# Mutational analysis of a nanobody against a nicotinamide-nucleotide amidohydrolase family protein

The target was a nicotinamide-nucleotide amidohydrolase family protein from Eubacteriales, possibly one domain of a longer chain. Enzymes of this type remove the amide group of nicotinamide mononucleotide in the recycling of pyridine nucleotides.

Target sequence: MINVDIVKKLIDKKIRITTMESCTGGFLISSITDVEGASNITDGGFVTYSNKQKIAMGVSEETIKTYGVYSSETAAKMAEVCKIKMGSNIGIGVTGTLSNVDINNKDSVQGEVYFSIKYDEKPIVSKKINVPIDTRHEQKKFIVNSILKELDKLL

The site considered here combined a strand (S126 to V131), the loop after it (P132 to D134), one face of a helix (E138, F142, N145, S146 and K149) and S72 from another helix. It offered positive charge at K127, K128 and K149, negative charge at D134 and E138, and a nonpolar patch around P132 and F142.

The binder was a nanobody, numbered sequentially along the chain shown rather than by an antibody scheme.

Starting binder: QVQLQESGGGLVQAGGSLRLSCAASGSLSNLDQIGWYRQAPGKQRELVAHSIDDDLAAYADSVKGRFTISRDNAKNTVYLQMNSLKPEDTAVYYCNAQVWTPYGTPYDYWGQGTQVTVSS

Modelled complex:
Amino acid sequence: MINVDIVKKLIDKKIRITTMESCTGGFLISSITDVEGASNITDGGFVTYSNKQKIAMGVSEETIKTYGVYSSETAAKMAEVCKIKMGSNIGIGVTGTLSNVDINNKDSVQGEVYFSIKYDEKPIVSKKINVPIDTRHEQKKFIVNSILKELDKLL
Amino acid sequence: QVQLQESGGGLVQAGGSLRLSCAASGSLSNLDQIGWYRQAPGKQRELVAHSIDDDLAAYADSVKGRFTISRDNAKNTVYLQMNSLKPEDTAVYYCNAQVWTPYGTPYDYWGQGTQVTVSS
């Protein structure tokens, strides 16, 4: 399992990780904490399911206004904010639209998901993935596994 | 610059099978994501199958259990095996690839499409 391999690497290298999730609803941090010993490498993560909550947690309102909440720029800011707040080596931000277009946000495109990984002072890694129409659970699983595979390349 | 070339479309009776191919101009290891989309007349283009690597794929609910995406890295080719075809699978099928850059902005590449027609 990719999450088991990743957590073992983080423990061995003494690397701490945190997350700020929107569309995945906590599945990313849950996949990490499923692994025994995860308390050695994470204090947890954040679920910011609304624009208001993202702003309250420190994602710049200007970033959301300028680039939209479903964007690489917003995912990058989510990654940076959670990393700083937790004092972690790695922060991961994920935002996007899974099922229905969010008519309250013009940048909403069904099945488009953005995630960013910030690792120490390295250049941020930002990706866009497309998710087919499916149950929300299956969509979240695919997104989480995609993120973990990209994280694995950085370790 | 990635060029994508689809093949394998055609006319098939309901219940039949087809295998679509998407040949890439470079190594598949340079493609971060590759997927198959389809567009029926008068409908929006929809993502049918998406592959991140050899063992991570997602499928639209409408094709689960019937369609399988796979890769042949030696031939730089991605396949869509379509079984138990239905008339509602009739569409132009497009191959799409994304190439992530060091700066995080992906490039999208599209093939020209291949027609699949399923007769009843």

All structures and changes in binding reported here were computed; none was measured. The starting binder, which served as the first current lead, had no reliably modelled placement on the target. Each mutant was compared with the current lead of its time.

## 1. A to S at position 58

A to S at position 58, in CDR2, was likely a setback. Neither the lead nor the mutant was placed reliably on the target, so no contact explains the result. The mutation added only a small hydroxyl group. The starting binder remained the current lead.

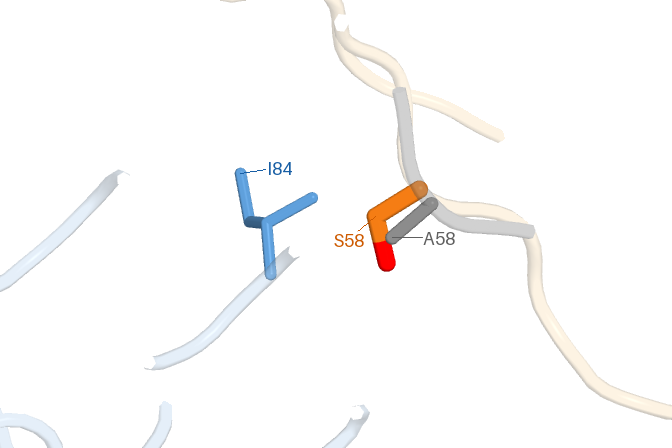
Close-up of A to S at position 58, the old binder laid onto the new pose, with the old side chain in gray, the new one in orange and target residue I84 in blue. Dashes in these pictures mark polar contacts in a single prediction; the description keeps to bonds found in a majority of the models.

## 2. D to L at position 32

D to L at position 32, in CDR1, was likely, relative to the current lead, detrimental to binding the target. It exchanged a negative charge for a nonpolar side chain. Loss of charge may have mattered beside a lysine-rich surface, but neither model gave a dependable contact to support this. The lead was unchanged.

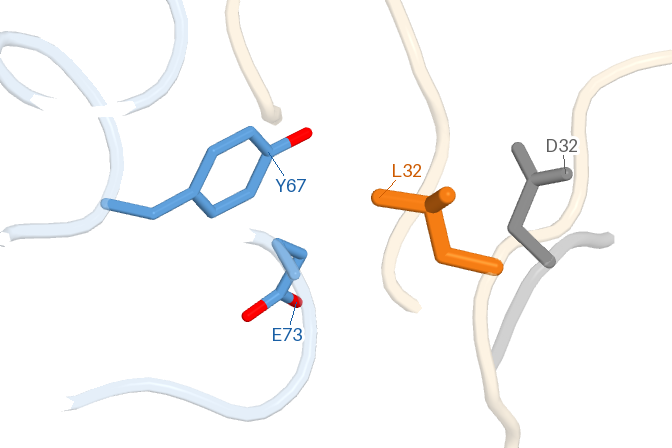
Close-up of D to L at position 32, the old binder laid onto the new pose, with target residues Y67 and E73.

## 3. W to M at position 100

W to M at position 100, in CDR3, was expected to raise affinity for the target. W100 had no dependable contact, whereas M100 lay against the target's K127 and K128. Methionine is flexible and nonpolar, and may have suited the hydrocarbon portions of these lysine side chains. The mutant became the current lead.

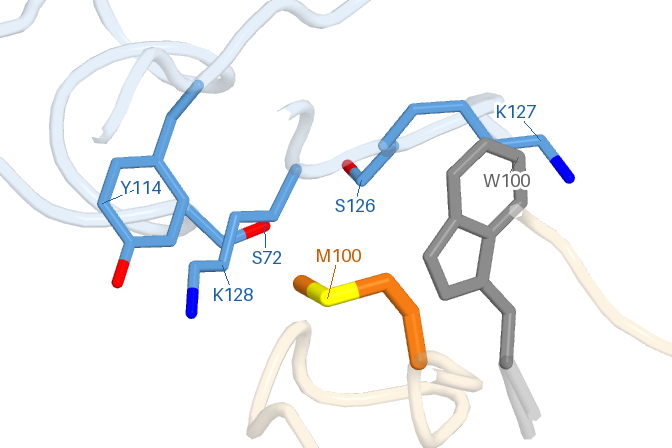
Close-up of W to M at position 100, the old binder laid onto the new pose, with target residues S72, Y114, S126, K127 and K128.

## 4. Y to R at position 59

With Y to R at position 59, in CDR2, the binder was predicted to bind the target much less readily. Y59 had made only light contact with the target's P132, I133 and D134, and the mutant lost its reliable placement. An arginine near D134 might have been expected to help by charge, so the contacts do not explain the size of the loss. The methionine mutant stayed as lead.

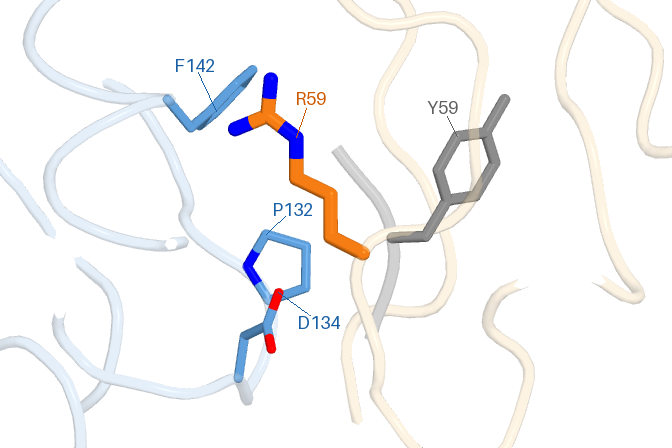
Close-up of Y to R at position 59, the mutant laid onto the earlier design's pose, with target residues P132, D134 and F142.

## 5. D to G at position 55

Once D to G was made at position 55, in CDR2, the binder was predicted to grip the target more loosely than the current lead did. D55 had formed a salt bridge with the target's K149. Glycine has no charge with which to replace it, which probably contributed to the loss. The mutation was not carried forward.

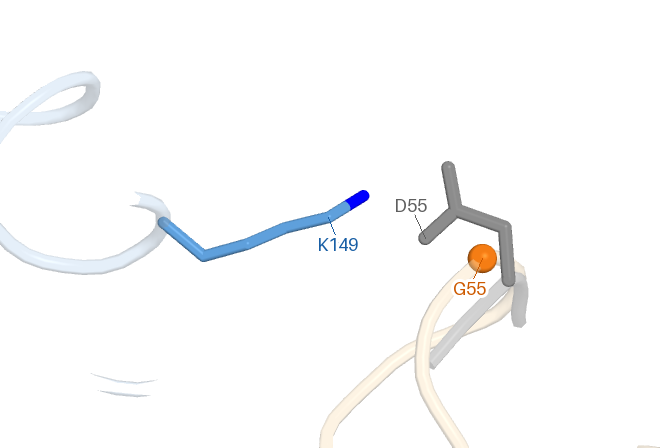
Close-up of D to G at position 55, with target residue K149.

## 6. G to W at position 104

G to W at position 104, in CDR3, was likely a large setback. G104 had touched the target's S72 only lightly, and no dependable contact remained in the mutant. The likeliest reason is size: a bulky side chain was introduced where the lead had none. The lead stood.

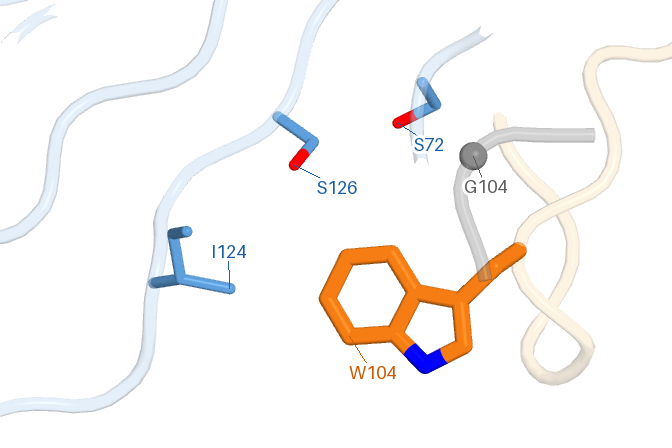
Close-up of G to W at position 104, the mutant laid onto the earlier design's pose, with target residues S72, I124 and S126.

## 7. H to M at position 50 and P to V at position 106

H to M at position 50, in CDR2, together with P to V at position 106, in CDR3, was likely, relative to the current lead, strongly detrimental to binding the target. The H50 side chain had hydrogen-bonded to the backbone of the target's N130 and rested against N130 and F142, while P106 had lain against K128. Both sets of contacts were lost with the reliable pose. Because the mutations were made together, the loss cannot be assigned to either. Neither was kept.

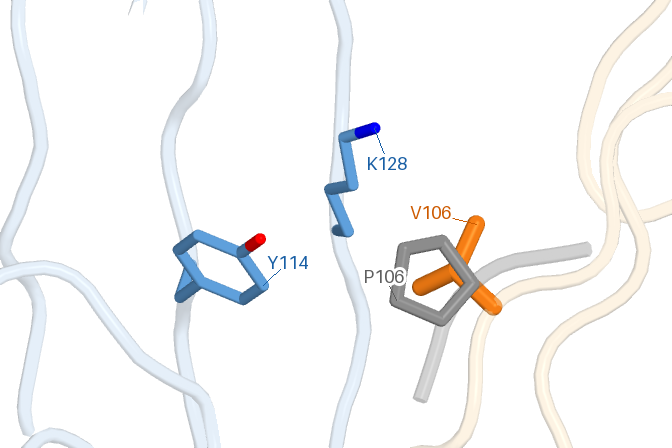
Close-up of P to V at position 106, the mutant laid onto the earlier design's pose, with target residues Y114 and K128.

## 8. L to N at position 56

L to N at position 56, in CDR2, was expected to lower affinity for the target sharply. L56 had sat against the target's helix, touching F142, N145, S146 and K149. Asparagine is polar and probably made a poorer partner for the F142 ring; the mutant had no dependable pose. L56 was retained in the lead.

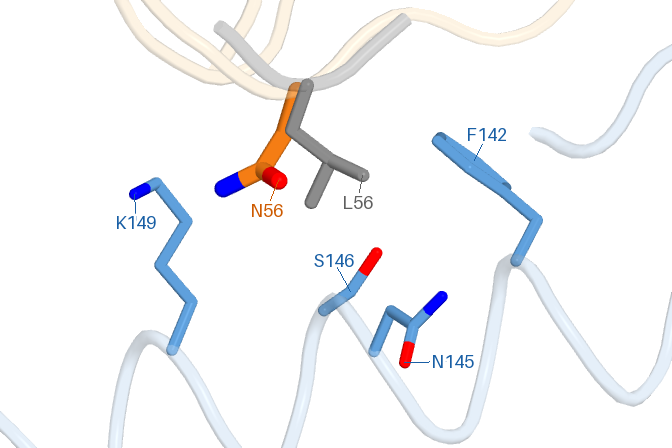
Close-up of L to N at position 56, the mutant laid onto the earlier design's pose, with target residues F142, N145, S146 and K149.

## 9. A to S at position 57

With A to S at position 57, in CDR2, the binder was predicted to bind the target about as before. Both residues made the same slight contact with the target's F142, which fits a small mutation at a lightly used position. Elsewhere, the binder's Q33 lost its side-chain hydrogen bond to the backbone of N130, without a predicted net cost. The lead did not change.

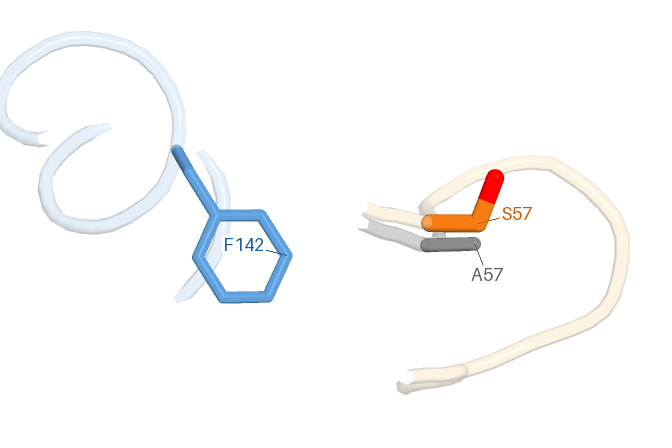
Close-up of A to S at position 57, with target residue F142.

## 10. D to L at position 55 and Y to W at position 103

Once D to L at position 55, in CDR2, and Y to W at position 103, in CDR3, were made together, the binder was predicted to grip the target far more loosely than the current lead did. Leucine, being uncharged, could not maintain the salt bridge between D55 and the target's K149. This agrees with the poorer prediction for glycine there, but the share due to position 103 is unknown, since Y103 had no lasting contact. Both mutations were dropped.

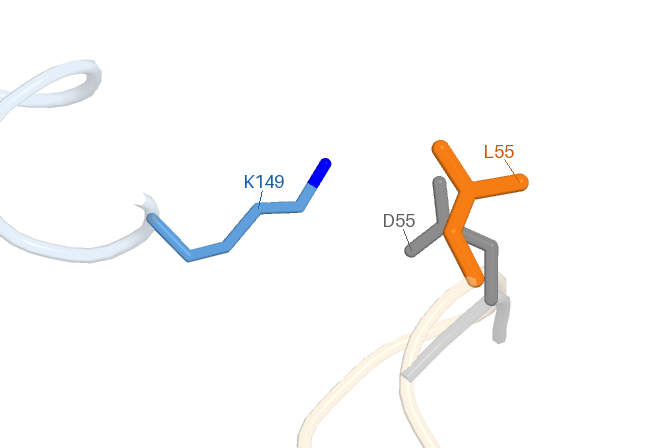
Close-up of D to L at position 55, with target residue K149.

## 11. Q to M at position 98 and Y to P at position 103

Q to M at position 98 and Y to P at position 103, both in CDR3, were together likely an improvement. M98 lay against the target's K128, as Q98 had, and P103 gained a slight contact with S126. The binder's D32 meanwhile lost its contact with K127. The nonpolar methionine may have suited the hydrocarbon part of K128, but the two mutations were not separated. The double mutant became the current lead.

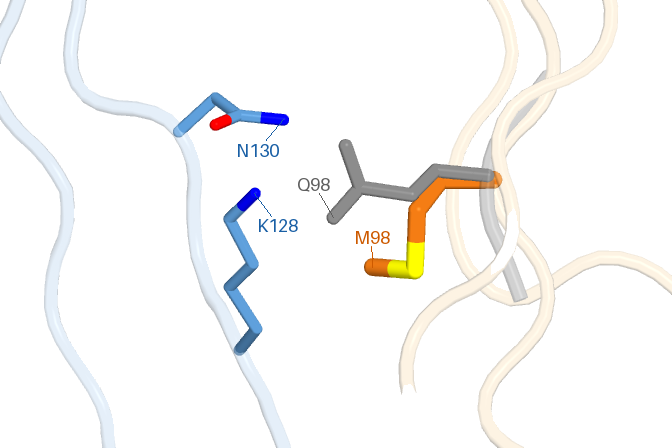
Close-up of Q to M at position 98, with target residues K128 and N130.

## 12. V to R at position 99

V to R at position 99, in CDR3, was likely, relative to the current lead, neutral for binding the target. Neither side chain held a lasting contact with the target, which probably explains why even a new positive charge made little difference. The double mutant remained the lead.

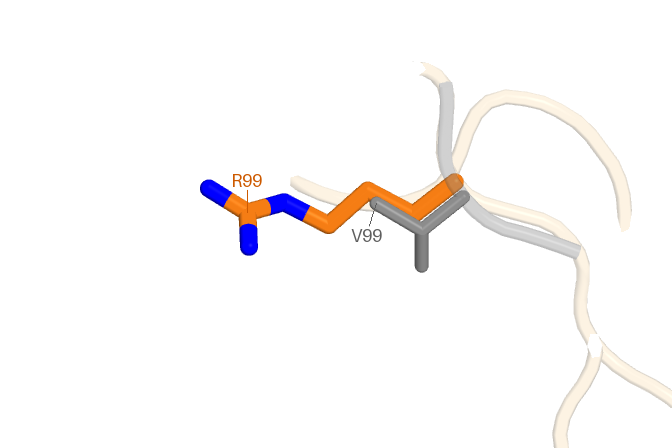
Close-up of V to R at position 99, where no target residue is close enough to be drawn.

## 13. Q to H at position 33

Q to H at position 33, in CDR1, was expected to lower affinity for the target markedly. The Q33 side chain had hydrogen-bonded to the backbone of the target's N130 and rested against that residue; H33 had no dependable contact. Loss of the hydrogen bond alone is not a sufficient explanation, because the A to S mutant at position 57 had also lost it at no predicted cost. Q33 was kept.

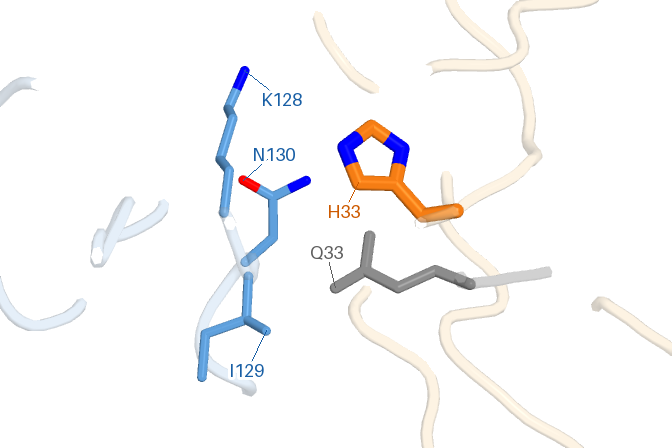
Close-up of Q to H at position 33, with target residues K128, I129 and N130.

## 14. G to R at position 104

With G to R at position 104, in CDR3, the binder was predicted to bind the target far less readily. In the lead, the backbone of G104 had hydrogen-bonded to the target's S72, and this was lost. As with tryptophan at this position, the size of the new side chain is a plausible cause. The lead was unchanged.

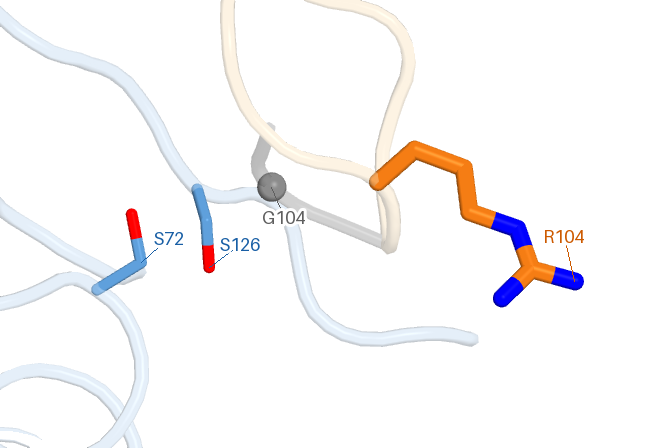
Close-up of G to R at position 104, the mutant laid onto the earlier design's pose, with target residues S72 and S126.

## 15. D to S at position 53 and P to L at position 103

Once D to S at position 53, in CDR2, and P to L at position 103, in CDR3, were made together, the binder was predicted to grip the target far more loosely than the current lead did. D53 had formed a salt bridge with the target's K149, which uncharged serine could not replace. P103 had made only slight contact with S126. The lost charge is a reasonable suspect, but the mutations were not tested apart. Neither was carried forward.

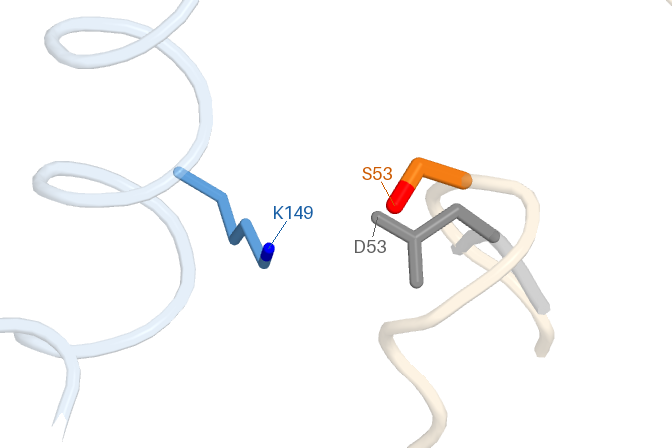
Close-up of D to S at position 53, with target residue K149.

## 16. H to T at position 50

H to T at position 50, in CDR2, was likely a large improvement. H50 had hydrogen-bonded through its side chain to the backbone of the target's N130 and touched N130 and F142. T50 gave up the contacts with N130 and rested against P132 and F142 instead. The smaller side chain, with its methyl group, may have suited this nonpolar patch better. The mutant became the current lead.

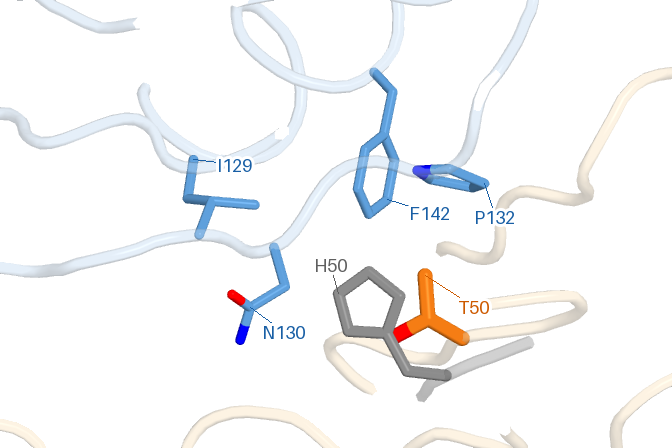
Close-up of H to T at position 50, with target residues I129, N130, P132 and F142.

## 17. M to F at position 100

M to F at position 100, in CDR3, was likely, relative to the current lead, neutral for binding the target. M100 had lain against the target's K127 and K128; F100 kept both and added S72, Y114 and S126. The binder's P102 also gained contact with S126, but G104 lost its backbone hydrogen bond to S72. These gains and losses may have offset one another. M100 was retained.

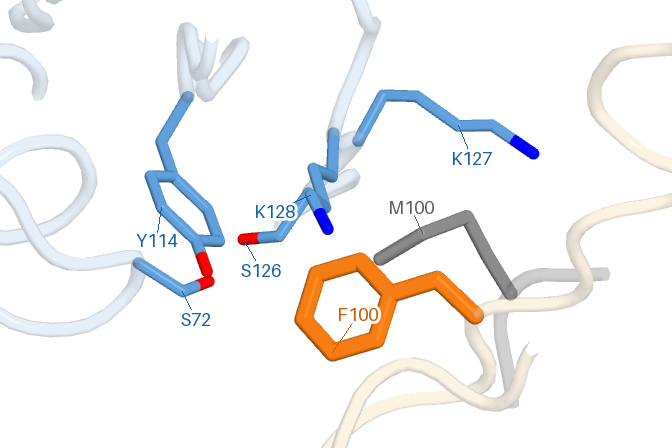
Close-up of M to F at position 100, with target residues S72, Y114, S126, K127 and K128.

## The final design

The best design overall was the H to T mutant at position 50, which also carried M98, M100 and P103. It was predicted to bind far better than the starting binder, and its interface was modelled with confidence.

Final binder: QVQLQESGGGLVQAGGSLRLSCAASGSLSNLDQIGWYRQAPGKQRELVATSIDDDLAAYADSVKGRFTISRDNAKNTVYLQMNSLKPEDTAVYYCNAMVMTPPGTPYDYWGQGTQVTVSS

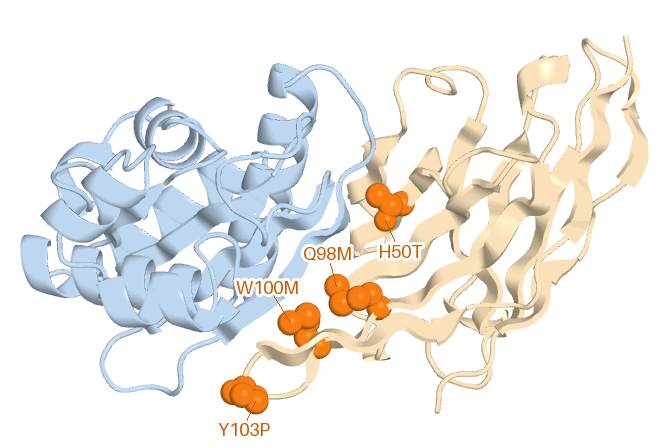
The whole final complex, with the target in pale blue, the binder in pale orange and the side chains that differ from the start shown as orange spheres.

## What this target wants from a binder

The predictions favored nonpolar side chains in CDR2 against the patch around the target's F142: leucine at position 56 and a small threonine at 50, which also met P132. Acidic residues suited the lysines. In the final model D53 paired with K149 and D32 with K127, and every mutation that removed an acid at 32, 53 or 55 was predicted to be harmful, although two of these mutants carried a second mutation.

In CDR3, position 100 favored methionine or phenylalanine over tryptophan, beside K127 and K128. Methionine at 98 and proline at 103 were favored only as a pair. Glycine at 104 was best left without a side chain, since both large replacements were predicted to be very damaging. Q33 was worth keeping beside N130, as was Y59, though the contacts explained neither fully.

Positions 57 and 99 tolerated the single mutations tried. P106, which lay against K128, was changed only alongside position 50, so its own importance is unresolved. The framework residues L47, D61 and K64 also met the strand and loop in the final model, K64 through a salt bridge with D134, but they were never varied. Overall, the predictions advise against removing acids that face the lysines, placing a polar side chain at 56 or adding bulk at 104.